# Shaping a minibinder against an archaeal thioesterase domain

A phenylalanine stood out at this site, carried on a loop just beyond a strand, with a helix nearby. It belonged to our target, a thioesterase domain protein from Archaea, and facing it was a minibinder of 70 residues.

The target sequence: MAVSVLDSYVESTERIQPDQANNDGNIHGGETVRLMDELAAIAAMTIAGTTCVTAHIGSVDFQHPIPVGDVAKLSAYVYETGNRSLGVRVTVESRNPRDTEAMPATSACFTMVAVNENEDDNDSVALPSIVPQTDRGEHLVETVPC

The starting binder: RPVEIELRVLDDKPDAAEDYFRAQLEPAATLDRDGNRFTLTIPADEFHDALADLFFAEVDGAGGSSLAST

Modelled complex:
């Protein structure tokens, strides 16, 4: 079975609040990773159809701070699957809500693992393969830096 | 199952980052260091608490990623 990479694509938008910030008025890095992890799980579960847990977060890349009051736009997609694993690319952009220009802020490669909470046997559920299907899907798969 | 987080700390603060990670994560988690690169291995049941306790420093350009400090 195969699914489009675009079927996994999810976004989340959040305006950064003071209780998420460090002393410099920017979101804490740990809070950023927490938001990314939540979205990675959503992308992975969308493909797997079951609960997914985080196994690895590769090369977290903090490129630009995200100030309090900015809009953080997170995006995630599944770029590959193994037997029980899913590779998820997560990116974060920040934008002052009064501006049109967004800045790349943070990115990482998550490895998620599908778990079978309600299955009666011990066999893993087979995961669908990821295919580009469209020009946009092909671009995502070809350029993923994972 | 443990969660691994791989990250790179800015070149001028790797020793301080190591001290910070050990103070925040030990004994619950382990830290492996290779120069400016760190692998944090965190038990799955500690993962969300560890993220809540970690503060990251701002990343300074293309030289790598850093963690927030308290």
């Amino acid at each position: 079975m195969a699914v489009s990479v675009l079927d996994s694509y999810v976004e989340s938008t959040e305006r950064i609040q003071p209780d998420q910030a460090n002393n410099d008025g920017n979101i804490h890095g740990g809070e950023t990773v927490r938001l990314m992890d939540e979205l990675a799980a959503i992308a992975a579960m969308t493909i797997a159809g079951t609960t997914c847990v985080t196994a690895h977060i590769g090369s977290v890349d903090f490129q630009h701070p995200i100030p309090v009051g900015d809009v953080a736009k997170l995006s995630a997609y599944v770029y590959e699957t193994g037997n029980r694993s899913l590779g998820v690319r997560v990116t974060v952009e920040s934008r002052n809500p009064r501006d049109t220009e967004a800045m790349p802020a943070t990115s990482a490669c998550f490895t998620m693992v599908a778990v079978n909470e309600n299955e009666d046997d011990n066999d893993s559920v087979a995961l669908p393969s990821i295919v580009p299907q469209t020009d946009r899907g092909e671009h995502l798969v070809e350029t993923v830096p994972c | 199952r443990p969660v691994e987080i791989e990250l790179r700390v800015l070149d001028d603060k790797p020793d301080a980052a190591e001290d910070y990670f050990r103070a925040q994560l030990e004994p619950a988690a382990t830290l492996d260091r290779d120069g400016n690169r760190f692998t944090l291995t965190i038990p799955a049941d500690e993962f969300h608490d560890a993220l809540a306790d970690l503060f990251f420093a701002e990343v300074d350009g293309a030289g790598g990623s850093s963690l927030a400090s308290t």

Every structure here was predicted, and every verdict on binding was computed from those structures rather than measured.

At the start, the binder's first strand lay alongside the target's strand. Binder E4 and E6 made backbone hydrogen bonds to target A55, I57, S59 and V60, while binder V3 and I5 rested against target T54 and I57. From the binder's second helix, F47 met target D37 and I57, and L51 met target V33 and R34. Further along, binder F55 lay against target H28, and binder F56 against target G30 and F62.

Each variant was built on the best design so far, which we'll call the reference, and compared with it. All substitutions were in the binder.

## L54S

The loop substitution L54S was expected to help, and it entered the reference. The leucine had only grazed target G30, and the serine found no lasting partner. The binder shifted, however: its A57 reached target H28 as its F55 left, and its D60 met target F62. The benefit may have come from that repositioning.

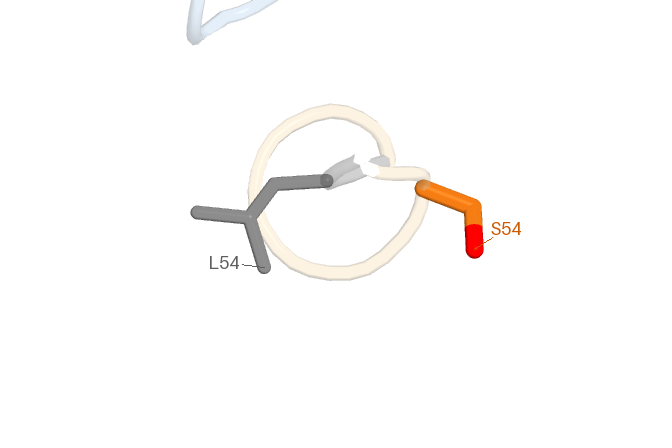
L54S is shown with the old binder laid onto the new pose, the old side chain gray and the new orange; target residues, blue elsewhere, are too distant to appear. The close-ups each come from a single predicted structure, whose polar contacts are dashed; only those that persist from model to model count as bonds in the text.

## E4R, D53P and G64Y

Computed binding went down sharply with E4R, D53P and G64Y. Binder E4 had paired with the target strand and leaned on target H56, while the other two positions made only glancing contact. The variant could not be placed reliably. Proline may have disturbed the second helix, but its effect was not isolated.

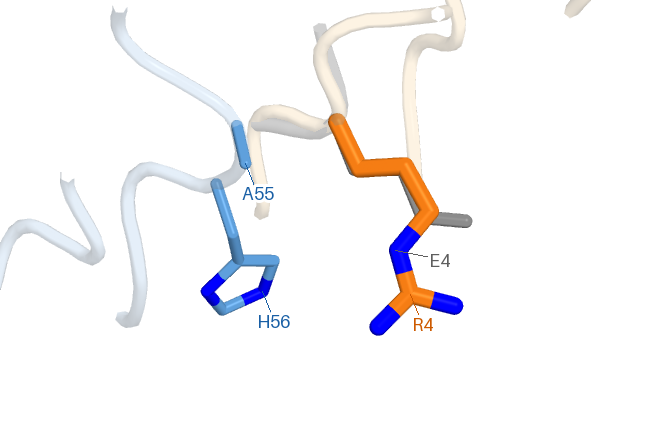
E4R is shown with target A55 and H56.

## I5V, R8F and F56L

Together, I5V, R8F and F56L gave a large predicted loss and no dependable binding geometry. Binder I5 had rested on target I57 and binder F56 on target G30, while binder R8 had skimmed target V60. Shrinking two hydrophobic side chains at once plausibly loosened the fit.

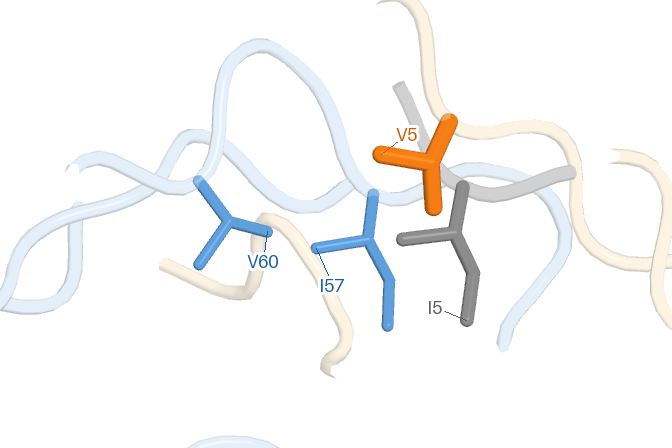
I5V is overlaid on the reference pose beside target I57 and V60.

## F47R

F47R alone was strongly disfavored by the calculation. The ring had lain against target D37 and I57, and with arginine no convincing arrangement emerged. One might picture a salt bridge to that aspartate, but this spot apparently needed a nonpolar surface against the isoleucine.

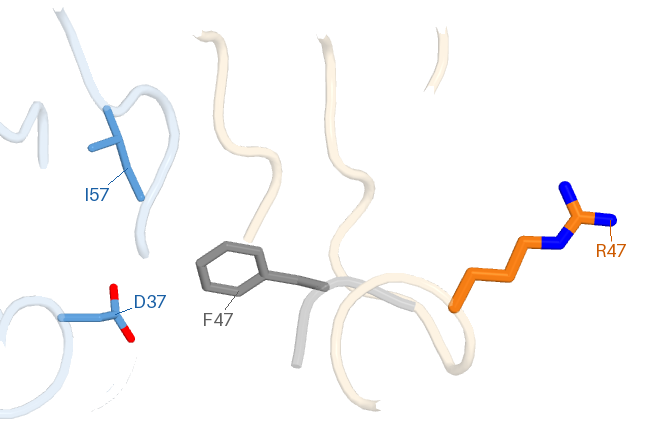
F47R is overlaid on the reference pose beside target D37 and I57.

## E6D, D60V and G63S

The combination of E6D, D60V and G63S was expected to hurt. Binder E6 had paired with the target backbone and hydrogen-bonded to target S59, binder D60 had bonded to the backbone of target G29, and binder G63 had brushed target Q63 and H64. Valine's side chain cannot make hydrogen bonds, but the variant's uncertain placement left the cause open.

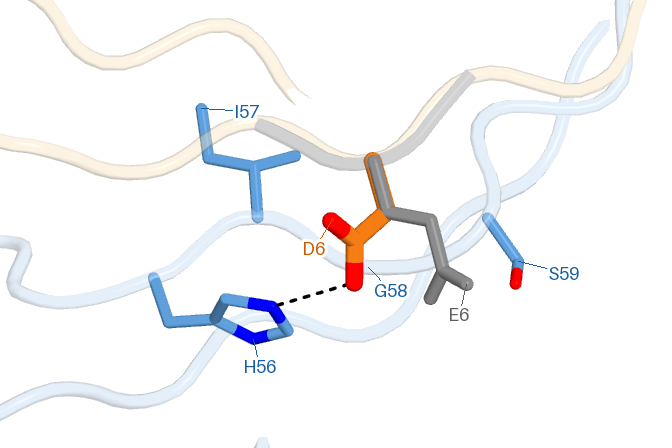
E6D appears alongside target H56, I57, G58 and S59.

## A52K, F55D and D60Q

Computed binding went up with A52K, F55D and D60Q, and all three were carried forward. Binder F55 had been left without a stable partner, whereas D55 hydrogen-bonded to target H28. Binder Q60 exchanged the aspartate's bond to target G29 for bonds to the backbone of target V60 and F62; an amide can both donate and accept, which suits exposed backbone.

Binder position 52 lost its backbone bond to target H28, while binder F56 gained contact with target F62. The new polar contacts offered a likely explanation, though no single substitution could take the credit.

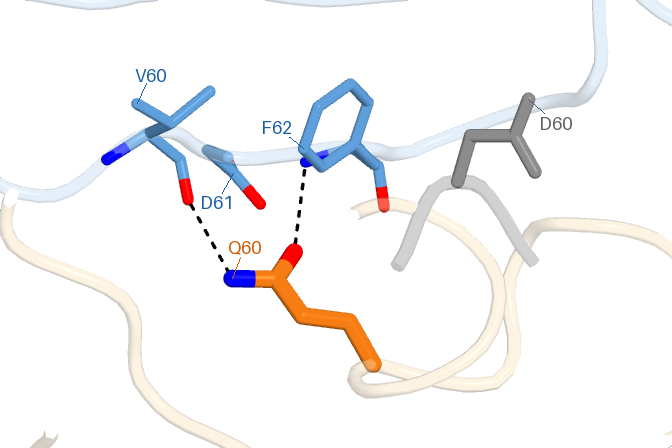
D60Q is shown with target V60, D61 and F62, the old binder laid onto the new pose.

## S54L

Restoring leucine with S54L brought a predicted gain and set a new reference. Both residues bonded through their backbone to target G30, and serine had also reached target G29, so the local bonds did not explain it. Nearby, binder D55 settled against target H28 and binder F56 against target V33. The preference at position 54 seemed to depend on its neighbors, which had changed since L54S.

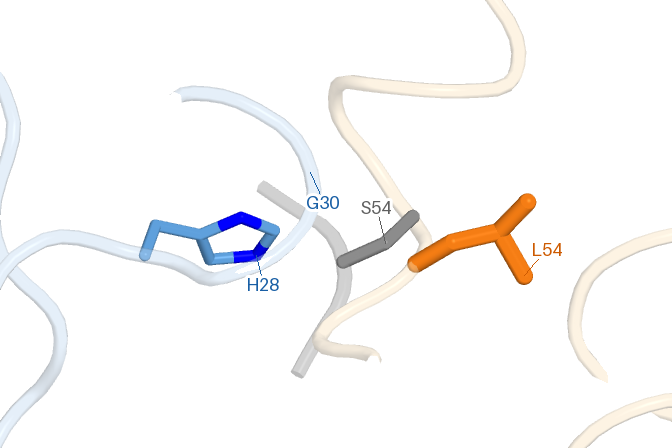
S54L appears with target H28 and G30.

## E4L and E6D

Pairing E4L with E6D was predicted to diminish binding greatly. Both glutamates had joined the target strand through their backbones and contacted target H56, and without them the binder had no well-defined position. Aspartate generally favors strands less than glutamate, which may have contributed.

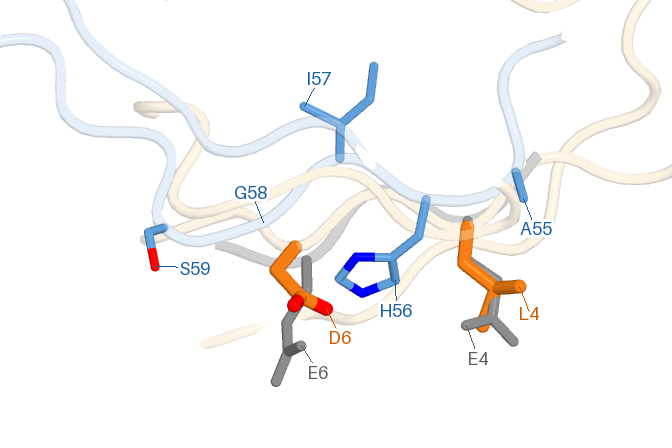
E4L and E6D are overlaid on the reference pose along target A55 through S59.

## R1G, I5L and F56W

R1G, I5L and F56W produced a predicted loss. Binder position 1 had hardly touched the target, and binder L5 still met target I57. The tryptophan kept target V33 and F62, trading target G30 for G29 and V60. Meanwhile, binder Q60, G63 and S65 lost hydrogen bonds to target F62, N26 and D24, respectively. Perhaps the larger ring displaced the segment that followed it.

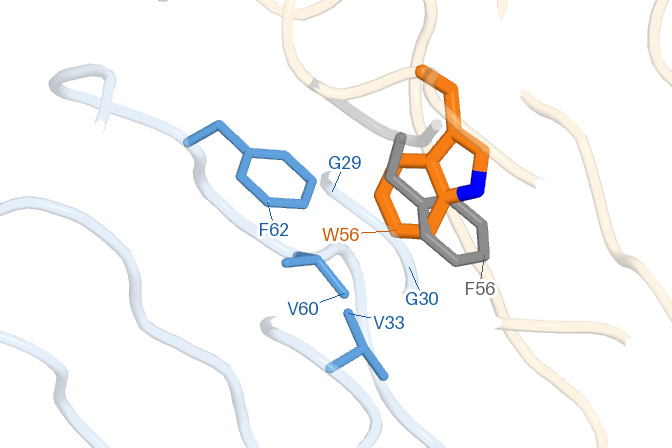
F56W is shown among target G29, G30, V33, V60 and F62.

## Q60A and A62G

The calculation disfavored Q60A with A62G. Binder A60 touched target F62 but could not replace glutamine's bonds to the target backbone, and binder G62 scarcely reached the ring that alanine had rested on. Backbone bonds from binder G63 and S65 also disappeared, suggesting a less secure loop.

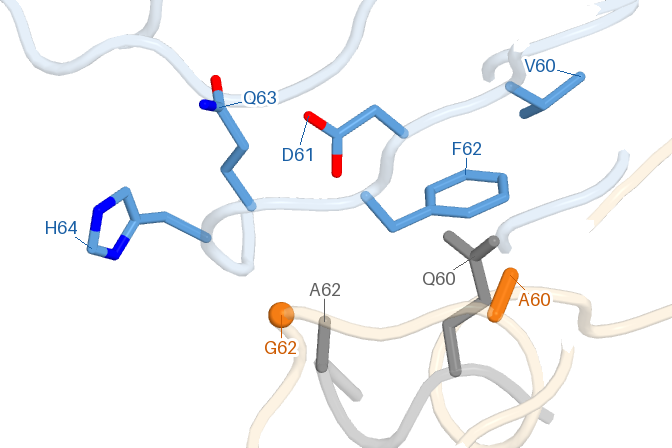
Q60A and A62G appear beside target V60 through H64.

## F47W, L54A and D55Y

A large predicted loss followed F47W, L54A and D55Y, with no trustworthy pose to inspect. Binder F47 had fitted against target D37 and I57, binder L54 had bonded to target G30, and binder D55 had engaged target N22, H28 and G29. Either bulkier replacement might have crowded its site.

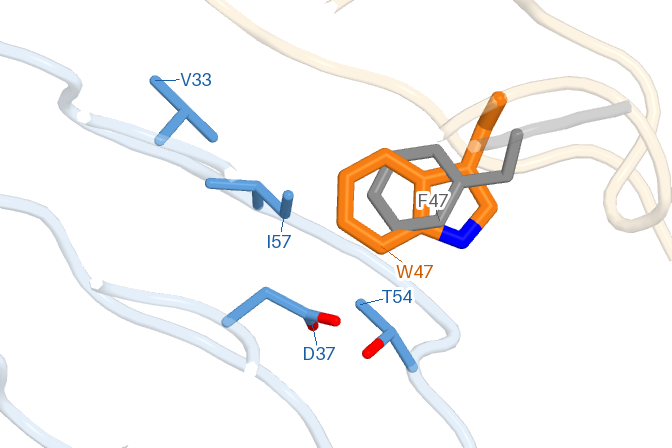
F47W is shown with target V33, D37, T54 and I57.

## E26P and D53K

E26P and D53K were predicted to boost binding, and both joined the reference. The contacts did not explain why: binder position 26 stayed off the interface, and position 53 still only grazed target H28. A stiffer loop, or less negative charge facing an acidic target, was a possibility.

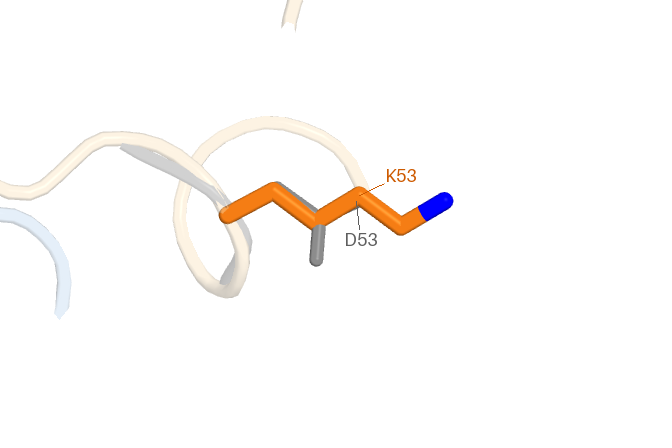
D53K is shown with no target residue near enough to draw.

## G64P and S65D

With G64P and S65D, computed binding fell steeply. Binder S65 had hydrogen-bonded to target D24, whereas D65 merely brushed target P65. Binder E58 and G63 also lost their bonds to target N22 and N26. Proline may have restricted the loop, or the new aspartate may have been repelled by target D24.

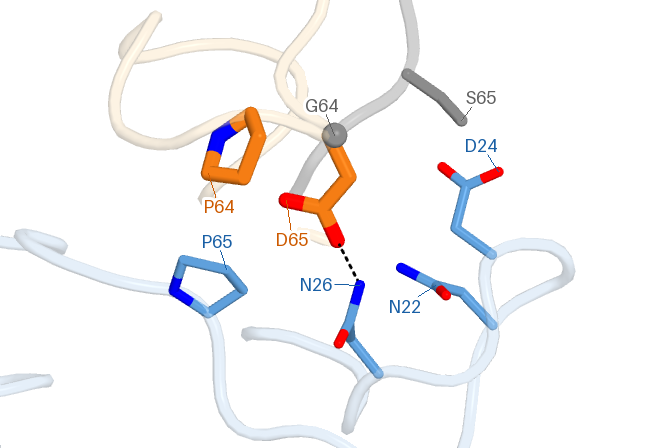
G64P and S65D appear with target N22, D24, N26 and P65.

## I5M and L51F

I5M with L51F was expected to hurt considerably. The methionine reached target V33 and V60 as well as I57. The phenylalanine kept target G30 and V33 and added a backbone bond to target E31, but left target R34. Binder K52, D55 and E58 all lost hydrogen bonds, so the added reach and bulk may have disrupted the neighboring polar contacts.

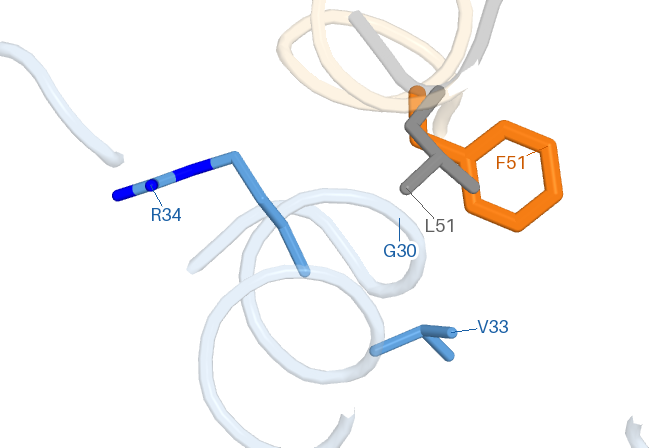
L51F is shown against target G30, V33 and R34.

## K53L and Q60V

K53L and Q60V were heavily disfavored by the calculation. Binder position 53 had little contact to lose, but valine at 60 gave up the bonds to the backbone of target V60 and F62. Bonds from binder K52, E58 and G63 went too. As with Q60A, the missing amide was a reasonable suspect.

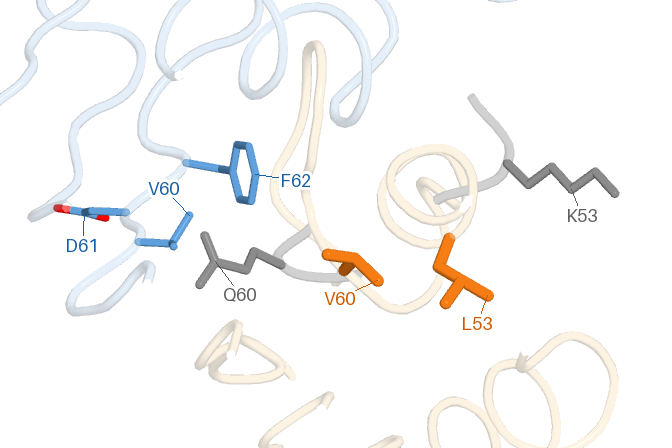
K53L and Q60V are shown with target V60, D61 and F62.

## E4H, I5Q and D55N

Computed binding dropped a long way with E4H, I5Q and D55N, and the binder's placement became unclear. The variant altered a strand-pairing residue, made the partner of target I57 polar, and removed the charge beside target N22 and H28. Any of these could have mattered.

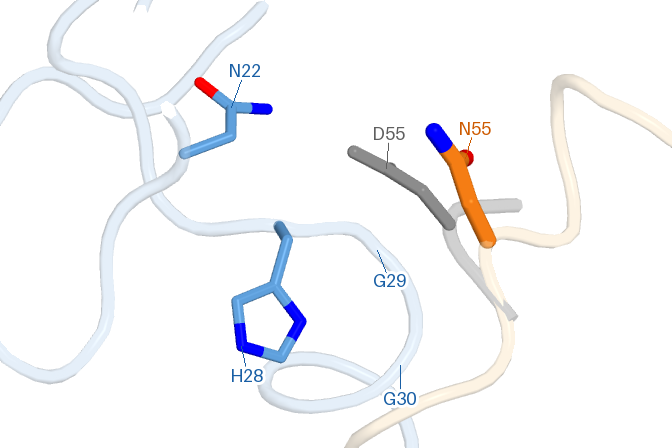
D55N appears with target N22, H28, G29 and G30.

## L51S

On its own, L51S caused a large predicted loss. Leucine had spanned target G30, V33 and R34, while serine reached only the glycine. Binder G63 and S65 also lost their backbone bonds to the target. A small polar side chain apparently could not cover this face of the target helix.

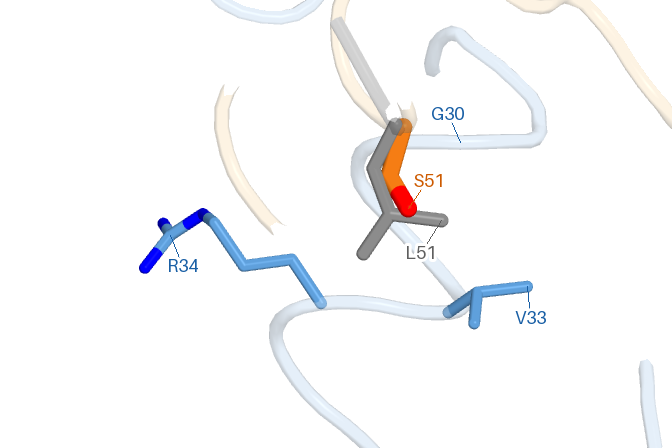
L51S is shown against target G30, V33 and R34.

## E6S

E6S left computed binding about the same, and the reference stayed as it was. Serine preserved both the hydrogen bond to target H56 and the backbone pairing with target I57, suggesting that glutamate's length and charge were dispensable here.

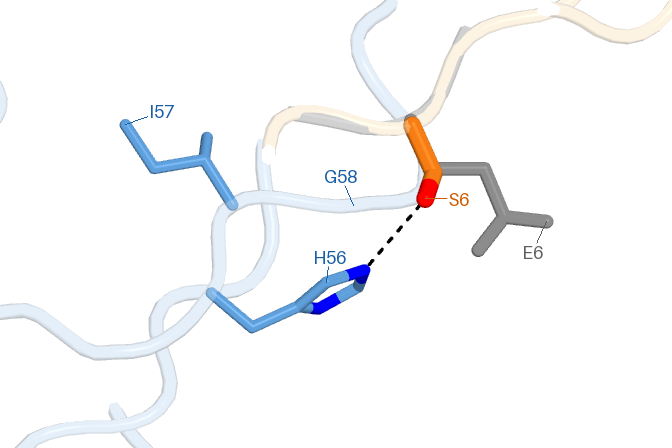
E6S appears beside target H56, I57 and G58.

## E26P, A52K, D53K, F55D and D60Q together

The best design was the reference established by E26P and D53K, a large predicted gain over the start. It also carried A52K, F55D and D60Q, while position 54 had returned to leucine.

Its sequence: RPVEIELRVLDDKPDAAEDYFRAQLPPAATLDRDGNRFTLTIPADEFHDALKKLDFAEVQGAGGSSLAST

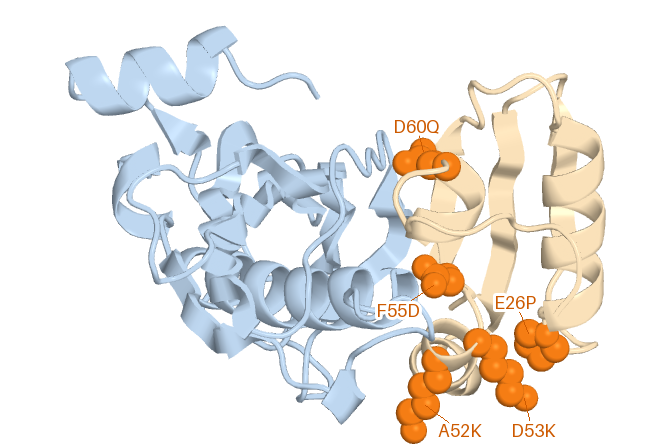
The whole final complex is shown with the target pale blue, the binder pale orange and the side chains that differ from the start as orange spheres.

So what did this target want? The predictions favored a binder strand paired with target A55 and I57, with isoleucine at binder position 5 and either glutamate or serine at 6. Beside it, they favored closely sized hydrophobic side chains: binder F47 against target D37 and I57, binder L51 across the target helix, and binder F56 against target G30, V33 and F62.

Around that core, they favored polar partners: binder D55 near target N22, H28 and G29, binder Q60 bonding to the backbone of target V60 and F62, and the binder's G63 to S65 loop reaching target N26 and D24.

The clearest things to avoid were arginine at binder position 47 and serine at 51, each a large predicted loss by itself. Less certainly, because these substitutions came in combinations, the predictions disfavored larger rings at binder 47, 51 and 56, replacing binder E4, I5, D55 or Q60, and putting proline and aspartate at 64 and 65.